Researcher: The target is a DUF3293 domain-containing protein from a Xanthomonadales bacterium. The binder, a 92-residue minibinder, covers a face of it built from helices and loops and crowded with arginines.
Target sequence: MNAIVRPVASREVELRRAFLGSRYQLQLAGEWLDLSLEESNRALLPWLSGDACWAVIGAVNPGARRYPERLNDRRHAALRARCRREGLVVWPARGMAADGSWVEAAWWLSCPDLRGIDHLACRFGQRAVIWGRGGGPAQLRGYPAFTAELDAK
Starting binder, the first template: MTKSTAYFAAIEEVFARFGKDPLFARARSFWNRAKARGRLDDDDDDVEDDIVLVLSNAPDDDEDNDDPAFLRLLIFVLDALDRINDEVRRRR

The two are predicted to dock like this:
């Protein structure tokens, strides 16, 4: 059993599948809105300047490992504080398992380009974020990039 | 004493408490590497947050961070930071 399957490659595939199978939500005007990975997110347009990049970035469970809630709460607040110091406005967001087994607090924000998003994600040790441009669909972005994404083009 | 100096001293006290315990050698190594690279001496106002991130971010190529001793050390660090913050608040 052990020698037949390579757990390392299987772990990356399972992790990517888990991120892509999750729900991502943004809170606007007191309501949670789903962010689509398949279709446009045109409801975002009033909140964006032009064709800006946006992302759901979390600080909790860095490296896709489970950490104590107290640490995660501290990291969640630290991400917001960092964003505010950099002049970024953030909105409450979250990632959720499709089966409802977990919810992770996050922040939705926009930047002129991906460099601001990458900076924050890497600073907070995140394995991946979901991001988009304008009213387009959400996309997965890994740190490091998922092998499947590199092979796609 | 600056706030960053107080945080640094508190964290060193935590590691001194566990410095001879082999169960915490890995966490001490992470801390020493972060100090050597100078990231904790960055001249911004969020040094407390940087300490939390340095100690809790998963290393890319290091061993499994699921070790209960490592997670327990992180909780002790948070306690130390909270004590510093409470002391500052009380003096006001």
């Amino acid at each position: 059993m052990n020698a037949i399957v390579r757990p390392v490659a299987s772990r990356e595939v399972e992790l990517r599948r888990a991120f892509l199978g999750s729900r991502y939500q943004l809170q606007l005007a007191g309501e949670w809105l789903d962010l689509s990975l398949e279709e446009s997110n045109r409801a975002l347009l009033p909140w964006l300047s032009g064709d800006a990049c946006w992302a759901v970035i979390g600080a909790v469970n860095p490296g896709a490992r489970r950490y104590p809630e107290r640490l995660n709460d501290r990291r969640h607040a630290a991400l917001r504080a960092r964003c505010r110091r950099e002049g970024l406005v953030v909105w409450p967001a979250r990632g959720m398992a499709a089966d409802g087994s977990w919810v992770e607090a996050a922040w939705w924000l926009s930047c002129p380009d991906l460099r601001g998003i990458d900076h924050l994600a890497c600073r907070f040790g995140q394995r991946a974020v979901i991001w988009g441009r304008g009213g387009g669909p959400a996309q997965l972005r890994g740190y490091p990039a998922f092998t499947a994404e590199l092979d796609a083009k | 004493m600056t706030k960053s100096t107080a945080y640094f001293a508190a964290i060193e006290e935590v590691f001194a408490r566990f410095g001879k315990d082999p169960l915490f050698a890995r966490a001490r190594s992470f801390w020493n590497r972060a100090k050597a690279r100078g990231r904790l001496d960055d001249d911004d106002d969020d040094v407390e947050d940087d300490i939390v991130l340095v100690l809790s971010n998963a290393p890319d190529d290091d061993e499994d961070n699921d070790d209960p001793a490592f997670l327990r050390l992180l909780i002790f660090v948070l306690d130390a930071l909270d004590r510093i913050n409470d002391e500052v608040r009380r003096r006001r």
What holds the two together?

Modeller: Mostly charge, around a smaller greasy patch. The target's Arg70, Arg74, Arg82, Arg85 and Arg123 pair with binder acids, among them Asp46, Glu48, Asp50, Asp79 and Asp82. Nearby, the binder's Leu53 and Leu78 lie against the target's Phe124 and Leu71. Structures and binding outcomes alike are predictions computed from modelled complexes, not measurements.

Researcher: Take R39L/E63D first. Both residues sit in binder loops, and neither has a steady contact. What happens?

Modeller: Predicted affinity is higher, so both mutations join the template. Leu39 now rests on the target's Leu150, and Asp63 just reaches Arg65. Nearby, the binder's Arg33 gains a salt bridge to Asp151. Greasy against greasy probably suits position 39, though the pair isn't separated.

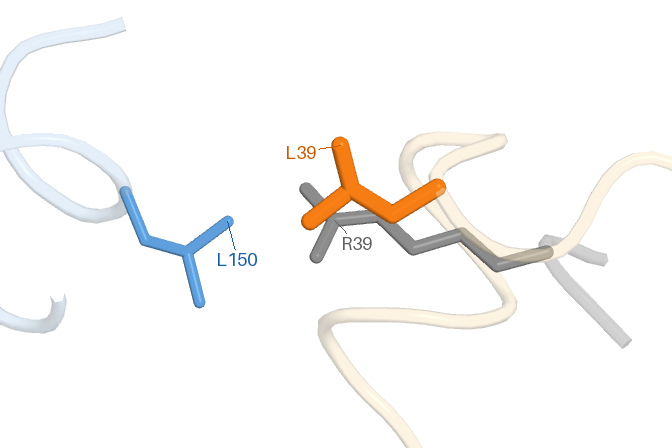
R39L beside the target's Leu150, with the old side chain gray, the new one orange and the target blue. These views use one predicted model apiece and draw its polar contacts as dashes; only those that persist from model to model count as bonds in the text.

Researcher: Next is R37K/L39P/D44N/V52I. Arg37's side chain hydrogen-bonds to the backbone of Leu150 and Lys153, Leu39 covers Leu150, Asp44 lightly meets Arg82 and Arg123, and Val52 lies on Arg74.

Modeller: The set is predicted to be harmful, and the template stays. Only Ile52 keeps its contact, on Arg74. Lys37, Pro39 and Asn44 hold nothing steadily, and the Arg33 salt bridge goes too. The loss probably reflects weaker contact around Leu150, but no single mutation can be blamed.

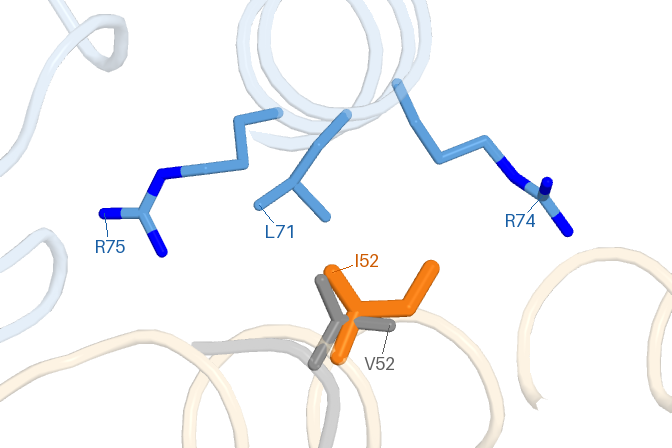
V52I near the target's Leu71, Arg74 and Arg75.

Researcher: What about N57D/L78V, both on binder helices? Asn57's side chain hydrogen-bonds to Arg75 and to the backbone of Arg123, and it touches Phe146. Leu78 covers Arg70 and Leu71.

Modeller: This variant is predicted to be severely damaging, so the template is unchanged. The model finds no reliable placement for it, which leaves no new contacts to read. Valine's smaller side chain may cover less at 78, but the two effects can't be split.

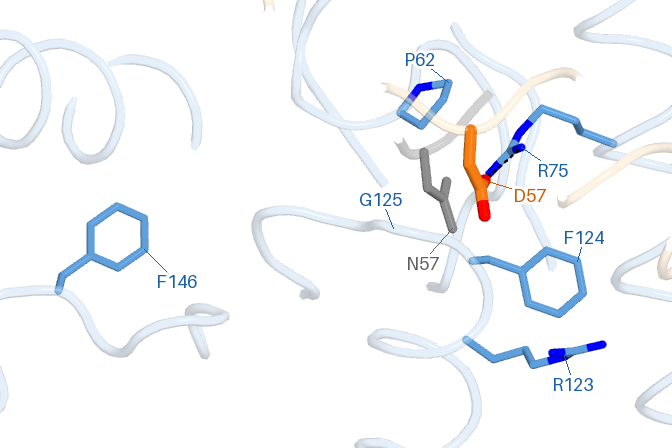
N57D near the target's Arg75, Arg123 and Phe146.

Researcher: S56F is a single mutation. Ser56 contacts Leu71, hydrogen-bonds to Arg75, and uses its backbone to hydrogen-bond to Tyr67.

Modeller: Predicted affinity is far lower, and the template stands. Again the modelled pose can't be trusted. Phenylalanine is much larger than serine and has no hydroxyl, so it is probably a poor fit for this close contact.

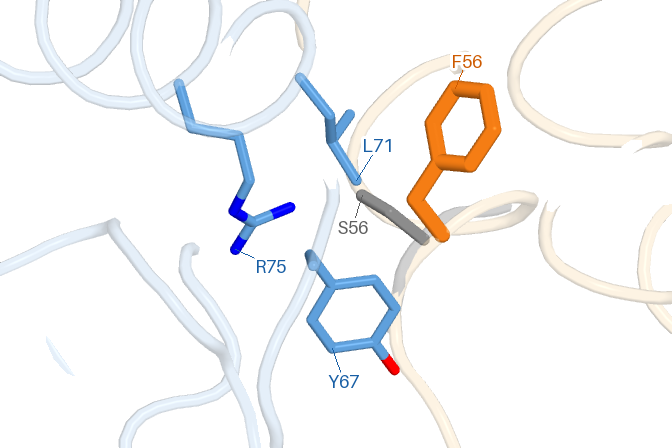
S56F beside the target's Tyr67, Leu71 and Arg75.

Researcher: D67R reverses a charge on helix 4. Asp67 has no steady contact, and the target's Arg65 is close by.

Modeller: It is predicted to be advantageous, and it enters the template. Arg67 lies along Arg65 and Tyr67, and its side chain hydrogen-bonds to the backbone of Arg66. The longer side chain's reach seems to outweigh the like charge of Arg65.

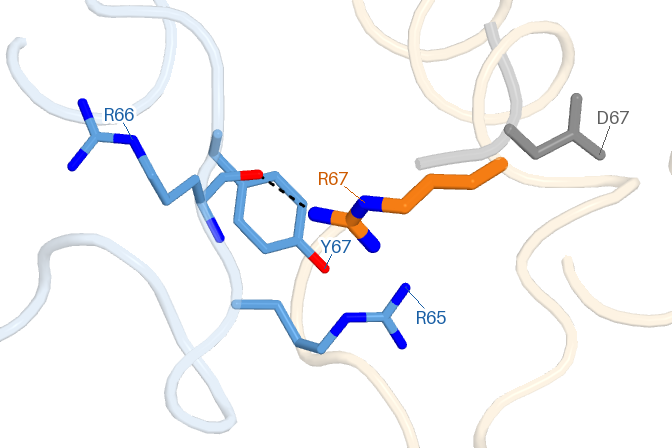
D67R near the target's Arg65, Arg66 and Tyr67.

Researcher: Now D46M/I75L. Asp46 forms salt bridges with Arg82 and Arg85, while Ile75 only brushes Arg70.

Modeller: The pair is predicted to be harmless, with affinity about level, so the template is kept. Met46 lies against the same two arginines, and Leu75 settles on Pro68. Methionine's long, greasy side chain may make up for the lost charge.

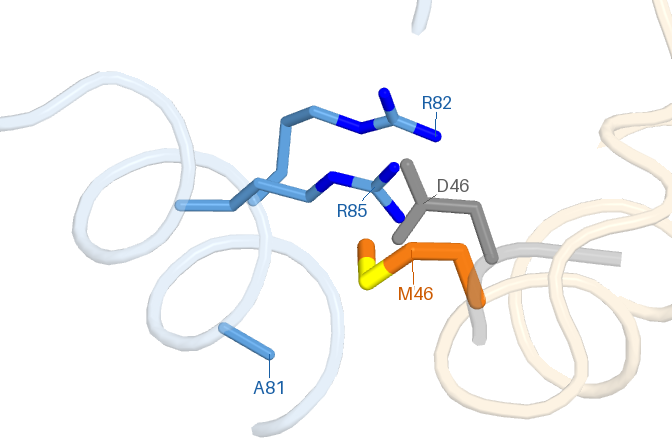
D46M beside the target's Ala81, Arg82 and Arg85.

Researcher: Then L53V/S56T/P59F/L78A. Leu53 touches Arg75 and Phe124, Ser56 has the contacts already described, Pro59 meets Thr147, and Leu78 covers Arg70, Leu71 and Arg74.

Modeller: Predicted affinity drops sharply, and the template remains. Val53 keeps Phe124, Thr56 touches Tyr67 and Arg75, and Phe59 only skims Tyr67. Ala78 keeps just a backbone hydrogen bond to Arg70. Alanine is probably too short to cover what leucine covered, though four changes share the result.

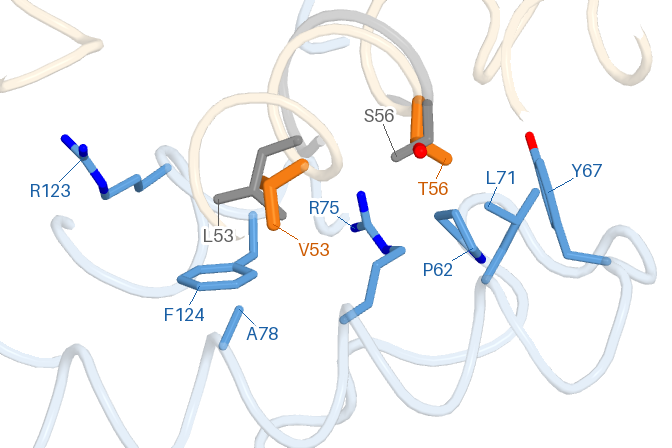
L53V and S56T among the target's Tyr67, Leu71, Arg75 and Phe124.

Researcher: D46M returns in D46M/D49P. Asp46 still pairs with Arg82 and Arg85, and Asp49, on helix 3, lies against Ala78.

Modeller: The combination is predicted to be highly damaging, and the template holds. No dependable pose emerges. Proline generally disturbs a helix, so D49P is the likelier culprit, but this variant alone doesn't prove it.

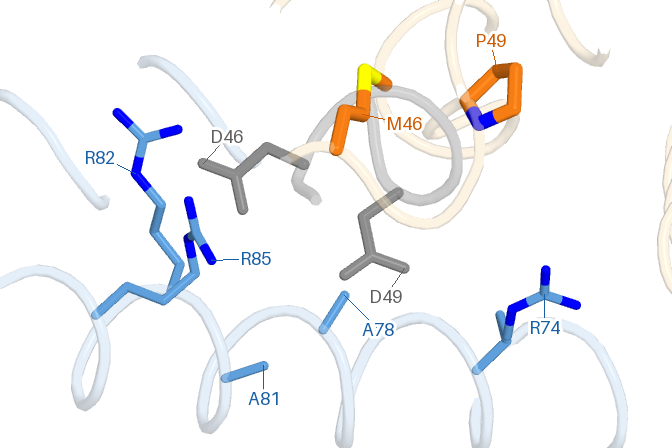
D46M and D49P near the target's Ala78, Arg82 and Arg85.

Researcher: What of D43G/L78D/D79E/D82R? Asp43 has no steady contact, Leu78 covers Arg70, Leu71 and Arg74, Asp79 pairs with Arg70, and Asp82 pairs with Arg70 and Arg74.

Modeller: It is predicted to be very harmful, so nothing carries forward. The new contacts can't be read with confidence. D82R puts a positive charge where an acid faced two arginines, a likely contributor among four.

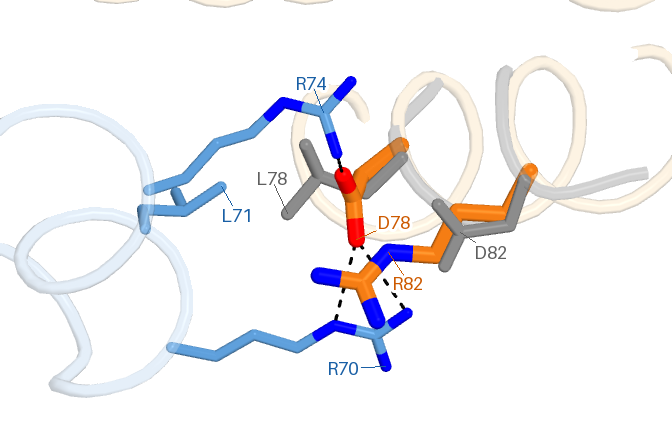
L78D and D82R beside the target's Arg70, Leu71 and Arg74.

Researcher: R37S/S56T touches two familiar positions: Arg37, bonded to the backbone of Leu150 and Lys153, and Ser56, on Leu71 and Arg75.

Modeller: Both together are predicted to be tolerated, with no real change, and the template stays. Ser37 hardly meets Leu150. Thr56 keeps Leu71 and the hydrogen bond to Arg75 but loses the backbone one to Tyr67. Threonine is still small and keeps a hydroxyl, which probably helps.

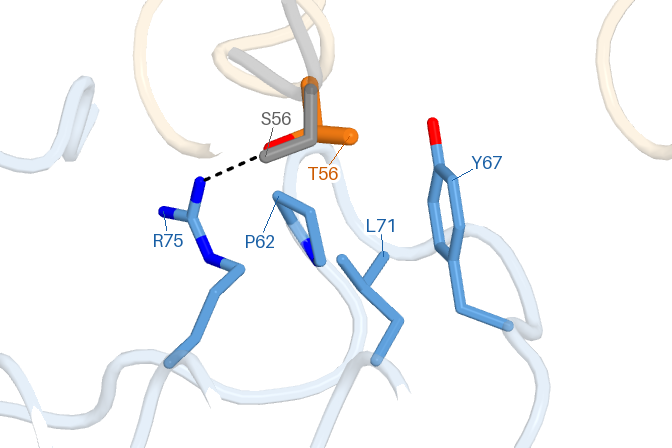
S56T near the target's Tyr67, Leu71 and Arg75.

Researcher: Consider L39W/D50Q/F70W/D79T. Leu39 rests on Leu150, Asp50 pairs with Arg123, Phe70 touches Tyr67, and Asp79 pairs with Arg70.

Modeller: Predicted affinity is far lower, and the template is untouched. The complex isn't modelled reliably. Two acids that face arginines are gone, which may explain part of the loss.

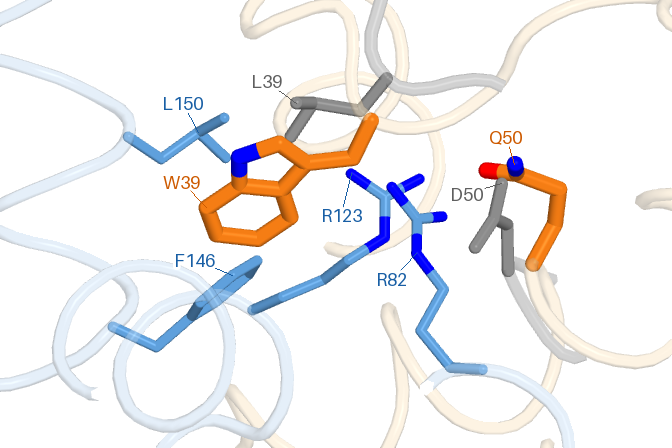
L39W and D50Q near the target's Arg123, Phe146 and Leu150.

Researcher: D41E is a lone loop mutation that keeps the charge. Asp41 has no steady contact.

Modeller: It is predicted to be harmful, so the template keeps Asp41. Glu41 has no steady contact either, and the contacts don't explain the drop.

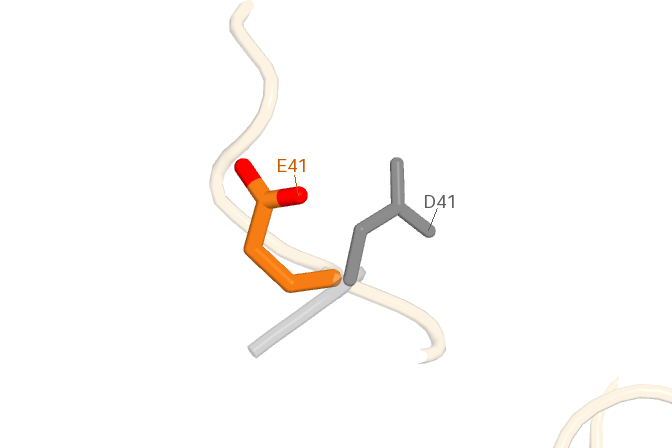
D41E, with no target residue close enough to be drawn.

Researcher: R37A/V52I/L53V/D60A mixes old positions with a new one. Arg37 holds the backbone near Leu150, Val52 lies on Arg74, Leu53 touches Arg75 and Phe124, and Asp60 pairs with the target's Arg11.

Modeller: Predicted affinity is higher, and all four enter the template. Ala37 barely meets Leu150, Ile52 stays on Arg74, and Val53 keeps Phe124 and adds a backbone hydrogen bond to Arg75. Ala60 offers a backbone hydrogen bond to Arg65. Other contacts are both won and lost, so the gain has no clear single source.

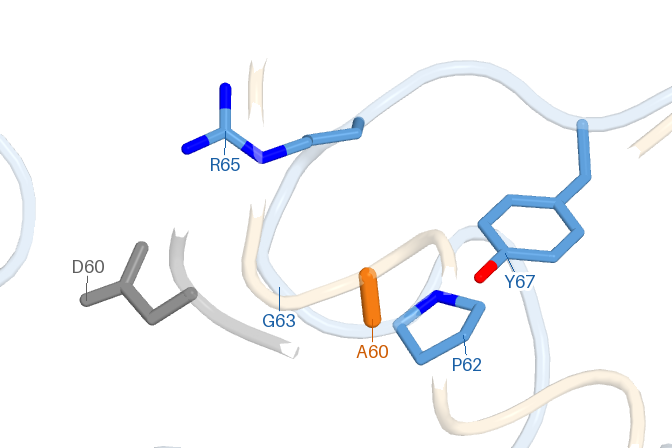
D60A near the target's Pro62, Gly63, Arg65 and Tyr67.

Researcher: And L39N/S56A/D62E/L74S? Leu39 touches Phe146 and hydrogen-bonds through its backbone to Arg123, Ser56 is as before, and Asp62 and Leu74 graze Arg65 and Leu71.

Modeller: It is predicted to be strongly damaging, and the template stays. Asn39 only skims Arg123 and Leu150, Ala56 loses the side-chain hydrogen bond to Arg75, Glu62 holds nothing, and Ser74 rests on Leu71. Polar asparagine probably suits the greasy spot at 39 less well, but the loss is shared.

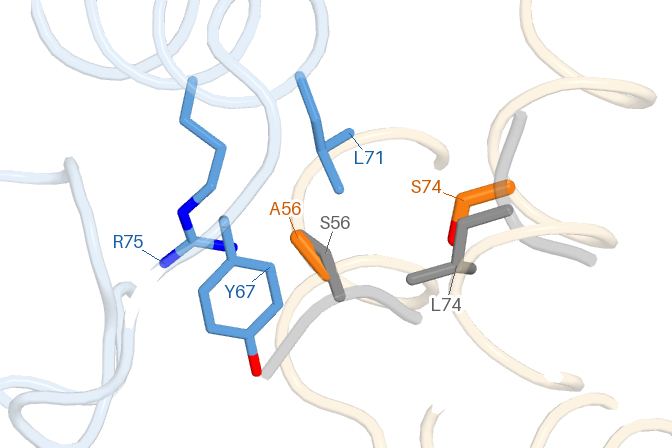
S56A and L74S near the target's Tyr67, Leu71 and Arg75.

Researcher: D46M alone, then. Asp46 now pairs with Arg85 only.

Modeller: It is predicted to be harmless, about level with the template, which keeps Asp46. Met46 lies along Arg82 and Arg85, while Asp41 and Asp43 pick up salt bridges to them. As before, methionine's length probably compensates for the lost charge.

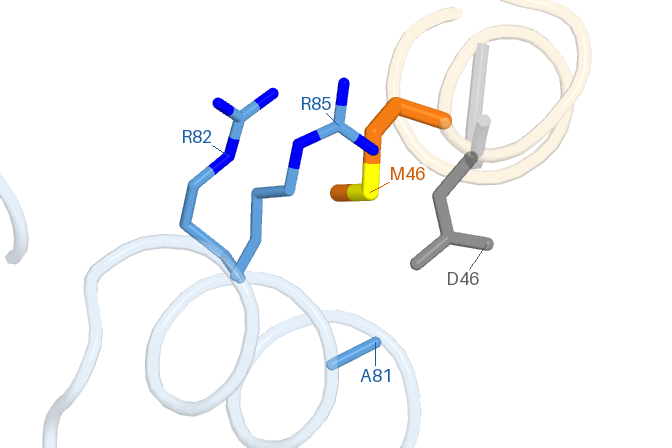
D46M beside the target's Ala81, Arg82 and Arg85.

Researcher: Which design is best overall?

Modeller: The template carrying R37A, R39L, V52I, L53V, D60A, E63D and D67R, with predicted affinity far higher than the start's.
Final binder: MTKSTAYFAAIEEVFARFGKDPLFARARSFWNRAKAAGLLDDDDDDVEDDIIVVLSNAPADDDDNDRPAFLRLLIFVLDALDRINDEVRRRR

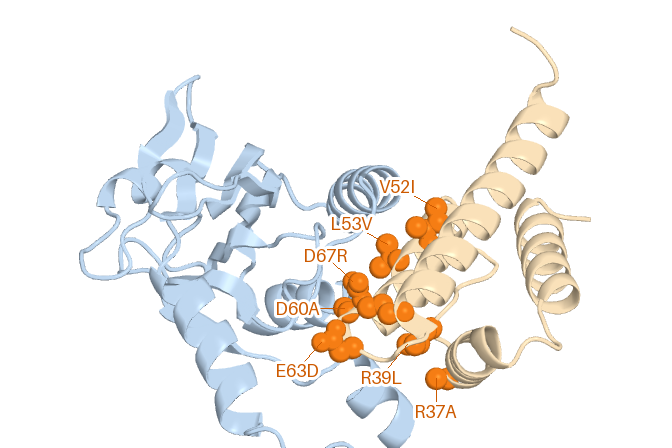
The whole final complex, target pale blue and binder pale orange, with the changed side chains as orange spheres.

Researcher: So what does this target want from a binder?

Modeller: The predictions favor acids facing its arginines: Glu48 at Arg74, Asp50 at Arg82 and Arg123, and Asp79 and Asp82 at Arg70. Variants that change the last three fare badly, though always in company. Position 46 is more forgiving, since methionine does as well as aspartate.

Position 56 favors a small side chain: threonine is tolerated in one pair, while phenylalanine alone is very costly. Leucine looks best at 78 and 39, as every replacement tried for it sits in a losing set. Valine at 53 and isoleucine at 52 appear in both winning and losing sets, so they are at least compatible with a good design. Arg37 seems dispensable.

At 67, a long arginine that reaches the backbone of Arg66 is the clearest single gain. Best avoided are bulk at 56, probably proline at 49, and, less certainly, positive charge at 82. Asp41 is worth keeping, for reasons the contacts don't show.